# Reading the interface of a DddL minibinder

The target is dimethylpropiothetin dethiomethylase, DddL: MSDDMMGDVPEDGSAAAAPPVTVDTAGAVSAPSRLRDHPNWYYLLREFYELYRFLPSGGSDRIRGHQRAVRERISALIQTNALLRFGACEEKPVTAYLRRVLDEGRVEKHAPVIRAIDAVRASLNWQYGYDKIPRGLSQKFAYAEIAGPNAPIHSEAVILGLVLFAPGCTYPTHAHDGITESYVCLSGAVSENHQGVYAPGSLIFNPPGQHHRITVSDREPSLLAYAWIGTREKLSHQKMAFSRAPRKRA

The starting design is a 66-residue minibinder: MKKDLKTASFEEKVKVVKLAYKKLIKKLGSKNLSVIIDENGKIKVIFGDKTIEVIVVDDKVELIKE

Co-folded model of the target and the binder:
């Protein structure tokens, strides 16, 4: 019992469940967690892979190439048994909608990836990504990374994540230099400011530098999956900022 | 509906897309499709390597083919 009380964490230096007197904590350093040690995170990556496998490209070579690039990065994370690290698990005002978007998503096309997200929901770290976020947006938006340089699943080759929107949210015009972005509506509905309306099952593709504005349904919350492809430098040093896109209409 | 949806509200477009999606799954026998309304108000189904215009007439969906 005293060894347990001297340890910082019950698992520090010991893998035994409800162990007796354990555990060599002197000089022992817990090995970093790996993807194989976390079946629910492994299944989440598998479901992201399947998501990008089965979305139709519509005949676009650019979209098909992007989908392949995303799948290749996911496959590499699995094959190399990627490093996992869990930090903060913060909630944001918008996360009050998380249960609802997951429940609604379970009856949509992407139910398997929704179930995988639900299985890890307690470990998600919801963030704004801004140094100073407008108050209106902070009440209606947050994202959580799944894979990336600073995500639970470490990657320098891809960022995968989730974006959660409250009903009626408009996300300001933005673009990312050197980043190819896609997102998929898993629950709710989304539109670009001058393009189409995307229900669950549609992939939205944004080549590097393309400005766009996101509007979601004012009757229901929305959950999107996203993927970023870029150089290691661009993925590691990305900052969320409002862009000053040209005011053009197509 | 025979015309584009340019003047429809966002929520009206969402209803149309979701309705078309359900009917197209049935018609095409696959869930591996996407439905959008484009900038010109046209309903499109994205199915495999094809993008096909769709019209909704009397609650039925029809694919426009050349």
């Amino acid at each position: 019992m005293s060894d347990d009380m001297m340890g910082d964490v019950p698992e520090d230096g010991s893998a035994a469940a409800a162990p007796p007197v354990t555990v060599d904590t002197a000089g022992a350093v817990s090995a970093p967690s790996r993807l194989r040690d976390h079946p629910n995170w492994y299944y989440l990556l598998r479901e992201f892979y399947e998501l990008y496998r089965f979305l139709p490209s519509g005949g676009s070579d650019r979209i098909r190439g992007h989908q392949r690039a995303v799948r290749e990065r996911i496959s590499a994370l699995i094959q190399t048994n990627a490093l996992l690290r869990f930090g903060a698990c913060e909630e944001k005002p918008v996360t009050a909608y998380l249960r609802r978007v997951l429940d609604e998503g379970r009856v949509e096309k992407h139910a398997p990836v929704i179930r995988a997200i639900d299985a890890v929901r307690a470990s998600l770290n919801w963030q704004y990504g801004y140094d100073k976020i407008p108050r209106g947006l902070s009440q209606k938006f947050a994202y959580a990374e799944i894979a990336g340089p600073n995500a639970p699943i470490h990657s320098e080759a891809v960022i995968l994540g989730l974006v959660l929107f409250a009903p009626g949210c408009t996300y300001p015009t933005h673009a990312h230099d050197g980043i190819t972005e896609s997102y998929v509506c898993l629950s709710g509905a989304v539109s670009e400011n001058h393009q189409g309306v995307y229900a669950p099952g549609s992939l939205i593709f944004n080549p590097p530098g393309q400005h766009h504005r996101i509007t979601v349904s004012d009757r229901e919350p929305s959950l999107l999956a996203y993927a970023w492809i870029g150089t290691r430098e661009k993925l590691s040093h990305q900052k969320m900022a409002f862009s000053r896109a040209p005011r053009k209409r197509a | 509906m025979k015309k584009d949806l340019k003047t429809a509200s966002f929520e009206e477009k969402v209803k149309v897309v979701k309705l078309a999606y359900k009917k197209l799954i049935k018609k095409l026998g696959s869930k591996n499709l996407s439905v959008i309304i484009d900038e010109n108000g046209k309903i499109k189904v994205i199915f495999g390597d094809k993008t096909i215009e769709v019209i909704v007439v009397d609650d039925k969906v029809e694919l426009i083919k050349e």

The site centres on target strands that include Val190, Ser191 and Gln195 through Leu203, interrupted by a short loop. Around them lie the target's charged Ser217–Glu220 loop, Lys109, and a stretch from Phe54 to Arg64. The binder meets this surface with its first helix, its strands and nearby loops.

Every structure here, like every gain, loss or tie, is a computational estimate rather than a measurement. Each mutant is made from the running best and compared with it, beginning with the starting design.

## Glu39→Gln

How should Glu39→Gln rank against the running best in predicted binding? Level with it, so the swap is not kept. Glu39, in a binder loop, rests against the target's Gln195, which glutamine only grazes. The glutamate has no salt bridge to lose, which may be why its charge is dispensable here.

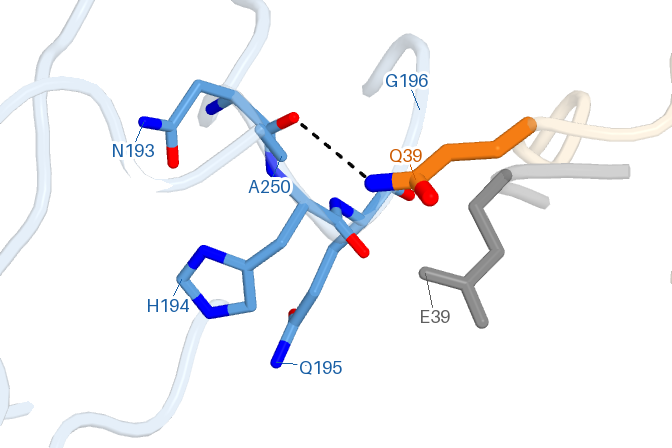
Glu39→Gln near the target's His194, Gln195 and Gly196, with the old side chain gray, the new one orange and target residues blue. Only one of the repeated predictions is pictured each time, with dashes for its possible hydrogen bonds; the text counts only contacts that most of the models share.

## Glu11→Met/Lys15→Tyr/Asp49→Glu

Is Glu11→Met/Lys15→Tyr/Asp49→Glu predicted to be better, worse or tied? Worse, and it is dropped. On the binder's helix, Met11 still lies against the target's Ser217 and Arg219 but lacks glutamate's hydrogen bonds to Ser217 and the Asp218 backbone. Tyr15 removes a positive charge near Arg219 without finding a partner.

In the binder's loop, Glu49 keeps aspartate's bonds to the target's Ser57, Gly59 and Arg64, though binder Thr51 loses its bond to target Gly58. The missing hydrogen bonds are plausible causes, but no swap is isolated.

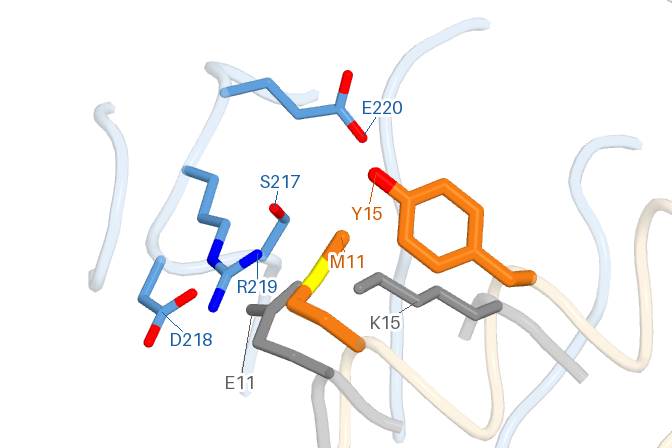
Glu11→Met and Lys15→Tyr beside the target's Ser217, Asp218, Arg219 and Glu220.

## Glu11→Trp/Ser34→Ala/Asp49→Gln

Does Glu11→Trp/Ser34→Ala/Asp49→Gln enhance predicted binding? No, it reduces it, and the mutant is discarded. Its placement is too uncertain to read new contacts. Tryptophan replaces the glutamate that bonds to the target's Ser217, alanine removes the hydroxyl that bonds to target Gly201, and glutamine cannot form a salt bridge with target Arg64. Any of these could contribute.

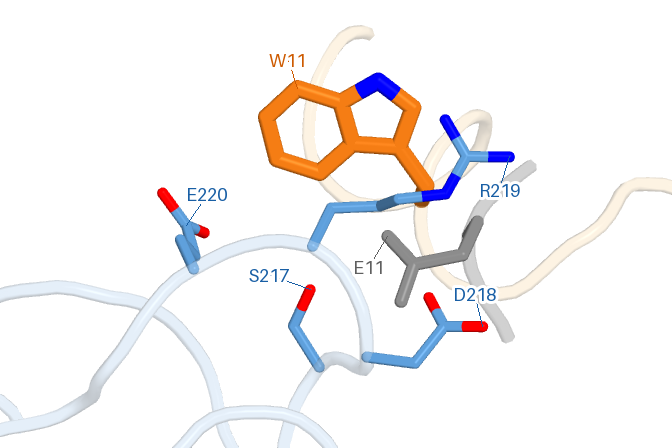
Glu11→Trp beside the target's Ser217–Glu220 loop.

## Phe10→Leu

Where does Phe10→Leu rank in predicted binding? Alongside the running best, which stays. From the binder's helix, Phe10 covers the target's Ala189, Val190, Ser191, Val197, Val216 and Ser217. Leucine keeps Ser191, Val197 and Ser217 and adds Thr215. A smaller hydrophobic side chain apparently covers enough of this patch.

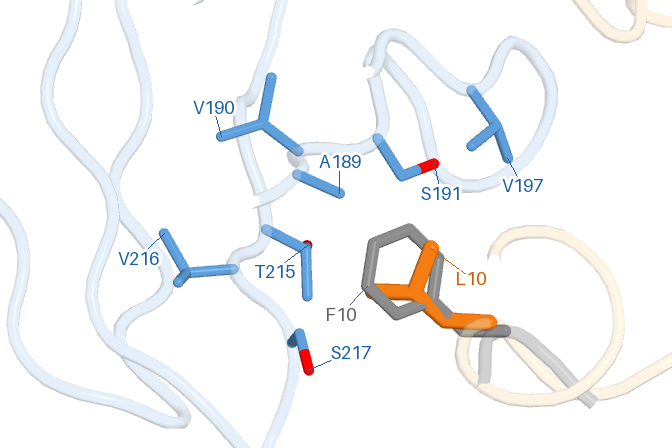
Phe10→Leu among the target's Val190, Ser191, Val197, Thr215 and Ser217.

## Val35→Asn

Would you expect Val35→Asn to be better, worse or tied? The prediction is worse, so valine stays. Val35, in the binder's first strand, bonds through its backbone to the target's Ser202. Asparagine has the same backbone atoms, yet the mutant cannot be placed reliably. Valine favors strands much more than asparagine does, so the swap may unsettle the strand itself.

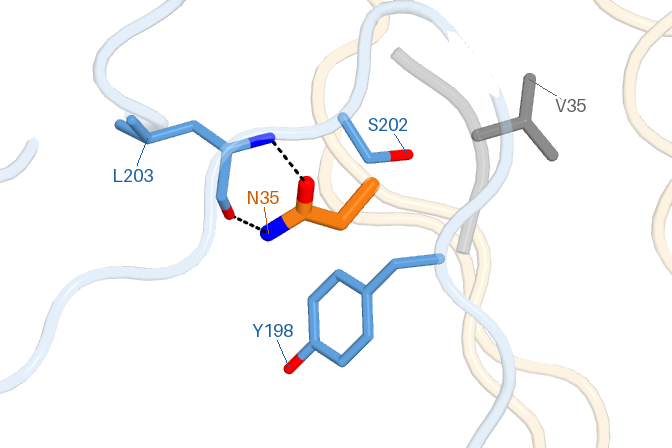
Val35→Asn near the target's Tyr198, Ser202 and Leu203.

## Lys18→Asp

Does Lys18→Asp strengthen the modelled binding? No, it weakens it and is rejected. Lys18 reaches from the binder's helix to form a salt bridge with the target's Glu220. Aspartate, short and negative, makes no lasting contact, and the binder also loses packing on the target's Ser217 and Phe54. Breaking the charge pair is the likely cause.

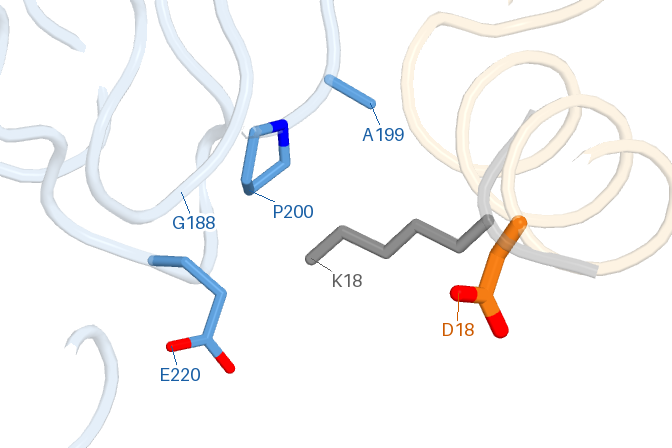
Lys18→Asp near the target's Ala199, Pro200 and Glu220.

## Phe47→Tyr

How does Phe47→Tyr compare in predicted binding? It is level, and is not adopted. In the binder's second strand, either ring just brushes the target's Pro56, so the added hydroxyl seems to have little to do. Meanwhile, binder Asn32 shifts its contact from the target's Phe54 to Pro56.

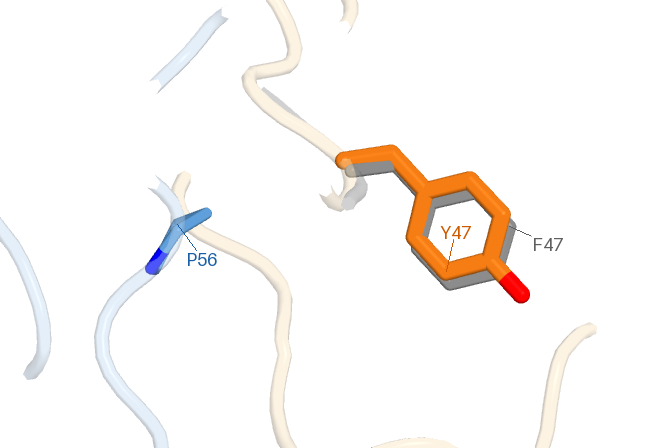
Phe47→Tyr beside the target's Pro56.

## Lys15→Arg

Is Lys15→Arg computed to be better, worse or tied? Tied, so lysine remains. Lys15, on the binder's helix, sits near the like-charged Arg219 of the target. Arginine keeps the charge and makes no persistent contact, suggesting that neither side chain contributes much.

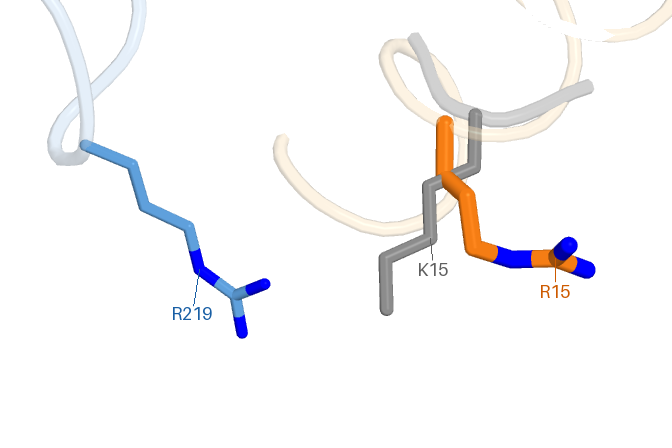
Lys15→Arg near the target's Arg219.

## Lys13→Ile

Is Lys13→Ile expected to enhance binding? No, predicted binding falls, and the swap is dropped. Lys13, also on the helix, lies against the target's Val197, as lysine's long hydrocarbon stem allows. Isoleucine might seem a natural partner for valine, but no dependable complex emerges. The contacts do not explain why; its shorter, branched shape may fit poorly.

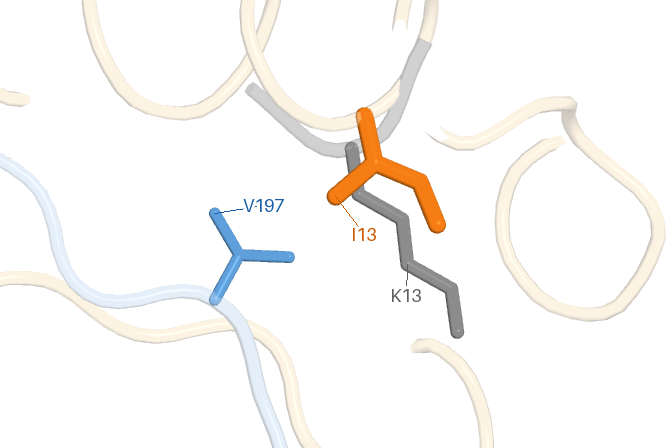
Lys13→Ile beside the target's Val197.

## Glu39→Asp

Where should Glu39→Asp rank in predicted binding? Even with the running best, which is unchanged. The shorter acid still rests on the target's Gln195, so this binder loop seems to tolerate either length.

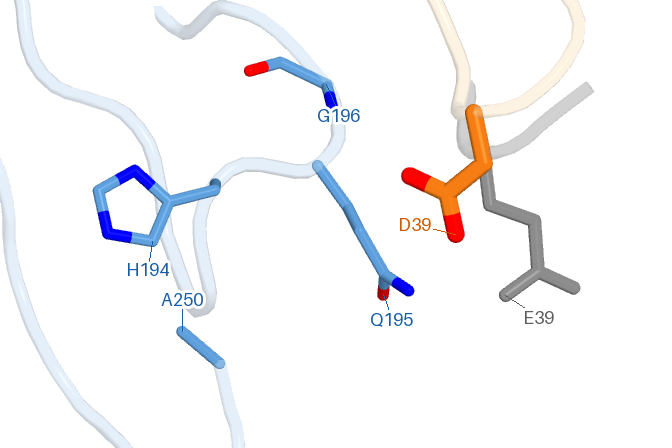
Glu39→Asp near the target's His194, Gln195 and Gly196.

## Ile37→Tyr

Is the prediction for Ile37→Tyr better, worse or a tie? A tie, and isoleucine stays. This position in the binder's first strand forms a backbone-to-backbone hydrogen bond with the target's Val197. Tyrosine, also comfortable in strands, preserves it, which probably accounts for the result.

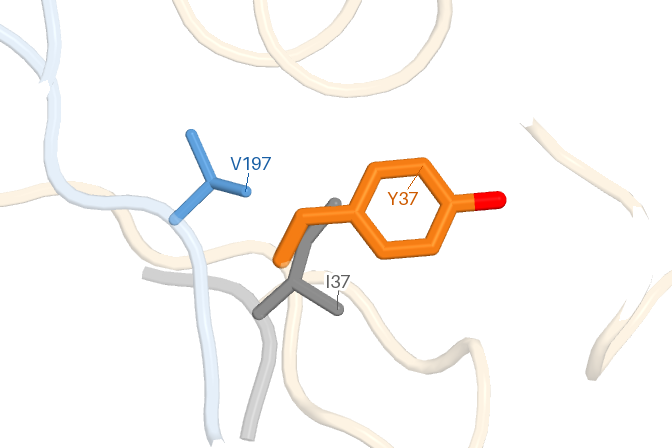
Ile37→Tyr beside the target's Val197.

## Tyr21→Glu/Leu33→Val/Ile37→Gln

Does Tyr21→Glu/Leu33→Val/Ile37→Gln improve predicted binding? No, it reduces it sharply, and the mutant is set aside. Before the swaps, Tyr21 on the binder's helix leans on the target's Lys109, while the backbones of Leu33 and Ile37 bond to the target's Lys109 and Val197. Afterwards the binder has no trustworthy position. Changing both ends of the strand may disturb its pairing, but the blame cannot be divided.

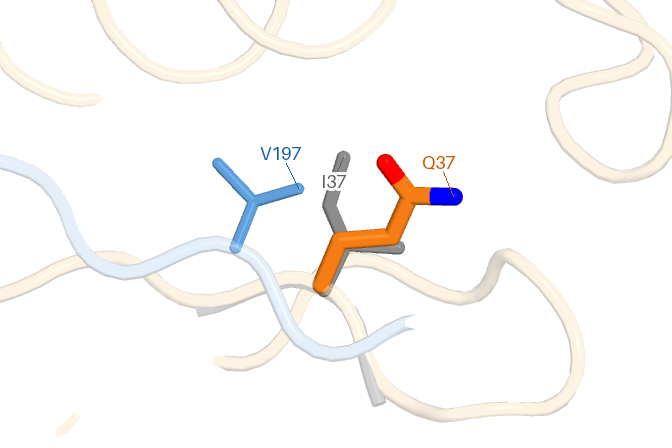
Ile37→Gln beside the target's Val197.

## Ser34→Glu

How should Ser34→Glu rank in modelled binding? Below the running best, so serine is retained. In the binder's first strand, Ser34 bonds to the backbone of the target's Gly201 and sits against Ser202. The glutamate mutant yields no reliable arrangement. A long, charged side chain probably cannot replace a small hydroxyl so close to the target's backbone.

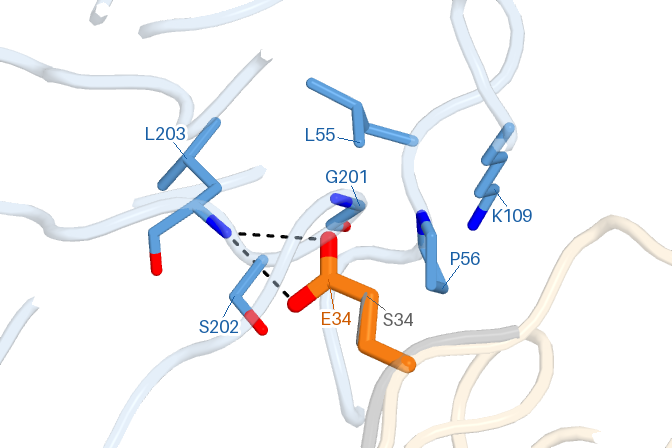
Ser34→Glu among the target's Pro56, Lys109, Gly201, Ser202 and Leu203.

## Phe10→Gln/Tyr21→Gln/Asn32→Phe

Is Phe10→Gln/Tyr21→Gln/Asn32→Phe predicted to be better, worse or tied? Worse, and none of it is kept. The original binder residues touch the target's Val190–Val197 patch, Lys109 and Phe54, respectively, while the mutant's contacts are too uncertain to describe. Polar glutamine may suit position 10 less well than phenylalanine or leucine, though the other swaps could equally matter.

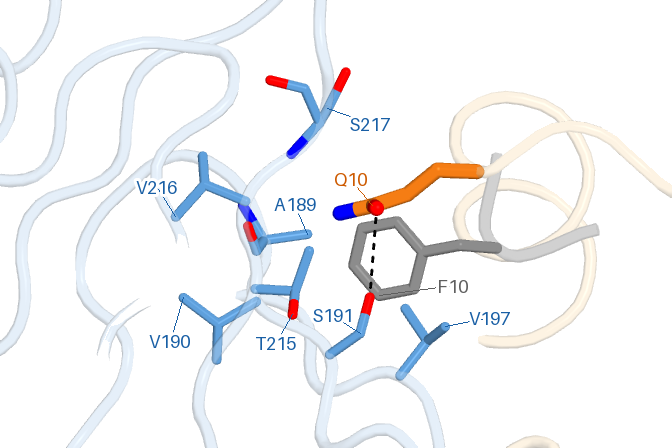
Phe10→Gln among the target's Val190, Ser191, Val197 and Val216.

## Leu19→Lys/Tyr21→Asn/Asn32→Lys

Does Leu19→Lys/Tyr21→Asn/Asn32→Lys enhance predicted binding? Yes, by a large margin, and it becomes the running best. Position 19 on the binder's helix has no stable target contact with either side chain. Asn21 touches the target's Ala199, whereas tyrosine touched Lys109, against which binder Lys31 now packs. In the binder's loop, Lys32 keeps the contact with target Phe54, while Phe10 loses its contact with target Ala189.

A smaller residue at 21 may let the neighbouring loop settle, and lysine's stem can lie along an aromatic ring. Both are inferences, since the swaps arrive together.

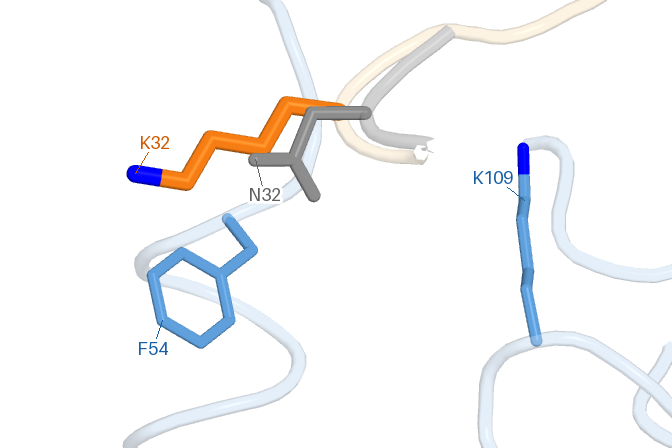
Asn32→Lys near the target's Phe54 and Lys109.

## Glu39→Gln

How does Glu39→Gln rank in predicted binding against this running best? Above it, so the swap is carried forward. Glutamate rested on the target's Gln195, while glutamine lightly skims His194, Gln195 and Gly196. Elsewhere, binder Lys31 gains a backbone hydrogen bond to target Lys109. The same swap tied in the starting design, so its value appears to depend on the surrounding sequence. The faint local contacts do little to explain it.

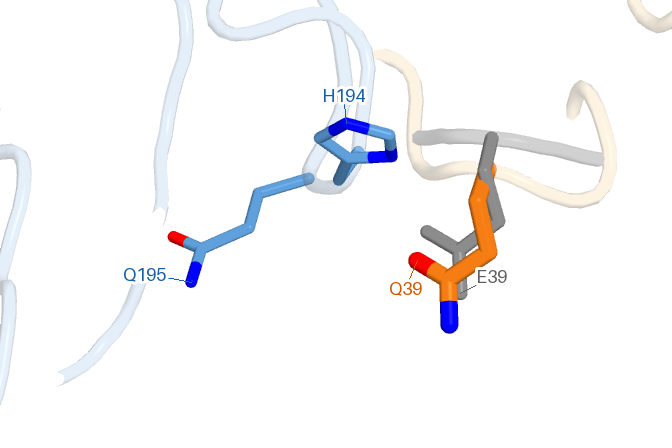
Glu39→Gln beside the target's His194 and Gln195.

## Ile36→Val

Is Ile36→Val computed to be better, worse or tied? Better, and it joins the running best. In the binder's first strand, isoleucine packs against the target's Tyr198. Valine keeps that contact and adds Gly196, while binder Ser34 gains a hydrogen bond to the backbone of target Leu203. Trimming a carbon while keeping a strand-friendly branch may let the strands sit closer.

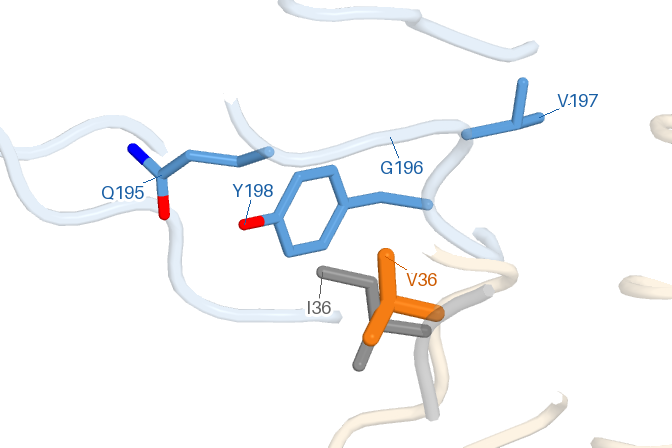
Ile36→Val beside the target's Gly196, Val197 and Tyr198.

## Asp49→Glu

Does Asp49→Glu enhance predicted binding? No, it is essentially unaltered, and aspartate stays. In the running best, this binder loop residue makes only a backbone hydrogen bond with the target's Gly59. The longer glutamate keeps it and adds a hydrogen bond to Ser57 and a salt bridge with Arg64. These bring no net gain, perhaps because water competes for such polar partners.

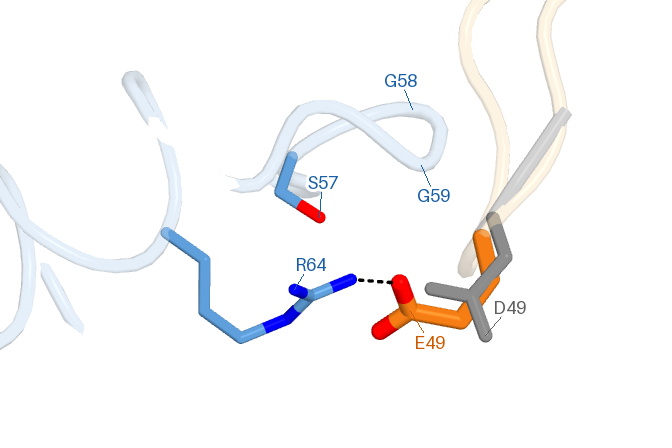
Asp49→Glu near the target's Ser57, Gly58, Gly59 and Arg64.

## The resulting design

The overall best carries Leu19→Lys/Tyr21→Asn/Asn32→Lys/Ile36→Val/Glu39→Gln. It is predicted to bind far better than the starting design, with a confidently modelled interface.

Its sequence is: MKKDLKTASFEEKVKVVKKANKKLIKKLGSKKLSVVIDQNGKIKVIFGDKTIEVIVVDDKVELIKE

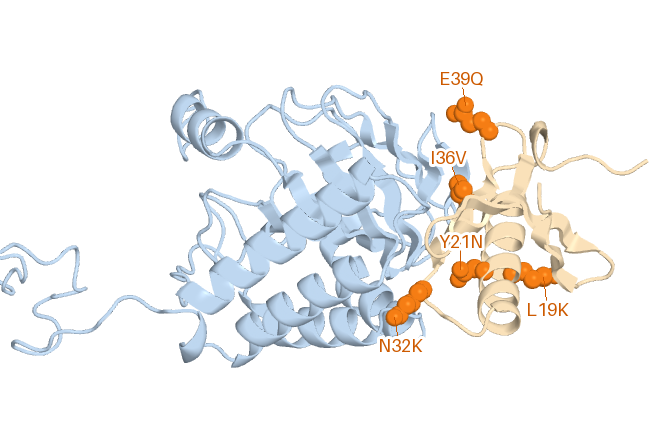
The whole final complex, with the target pale blue, the binder pale orange and the side chains that differ from the start as orange spheres.

## What DddL wants from a binder

The predictions favor a binder strand whose backbone, at positions 35 and 37, bonds to the target's Val197, Ala199 and Ser202. Along it they prefer small, hydrogen-bonding Ser34 and compact Val35 and Val36, with isoleucine or tyrosine at 37. Binder backbones at 31 and 33 hold the target's Lys109, and those at 48 and 49 hold its Gly58 and Gly59.

On the binder's helix, they favor phenylalanine or leucine at 10, Lys13 against the target's Val197, and Lys18 paired with its Glu220. Glu11, bonded to the target's Ser217, is worth keeping, although it was only replaced alongside other swaps. Lys19, Asn21 and Lys32 are favored as a set, and with them neutral glutamine at 39.

The predictions argue against isoleucine at binder position 13, aspartate at 18, glutamate at 34 and asparagine at 35. They find no advantage in Arg15, Tyr47 or Glu49, even where the swap adds a salt bridge.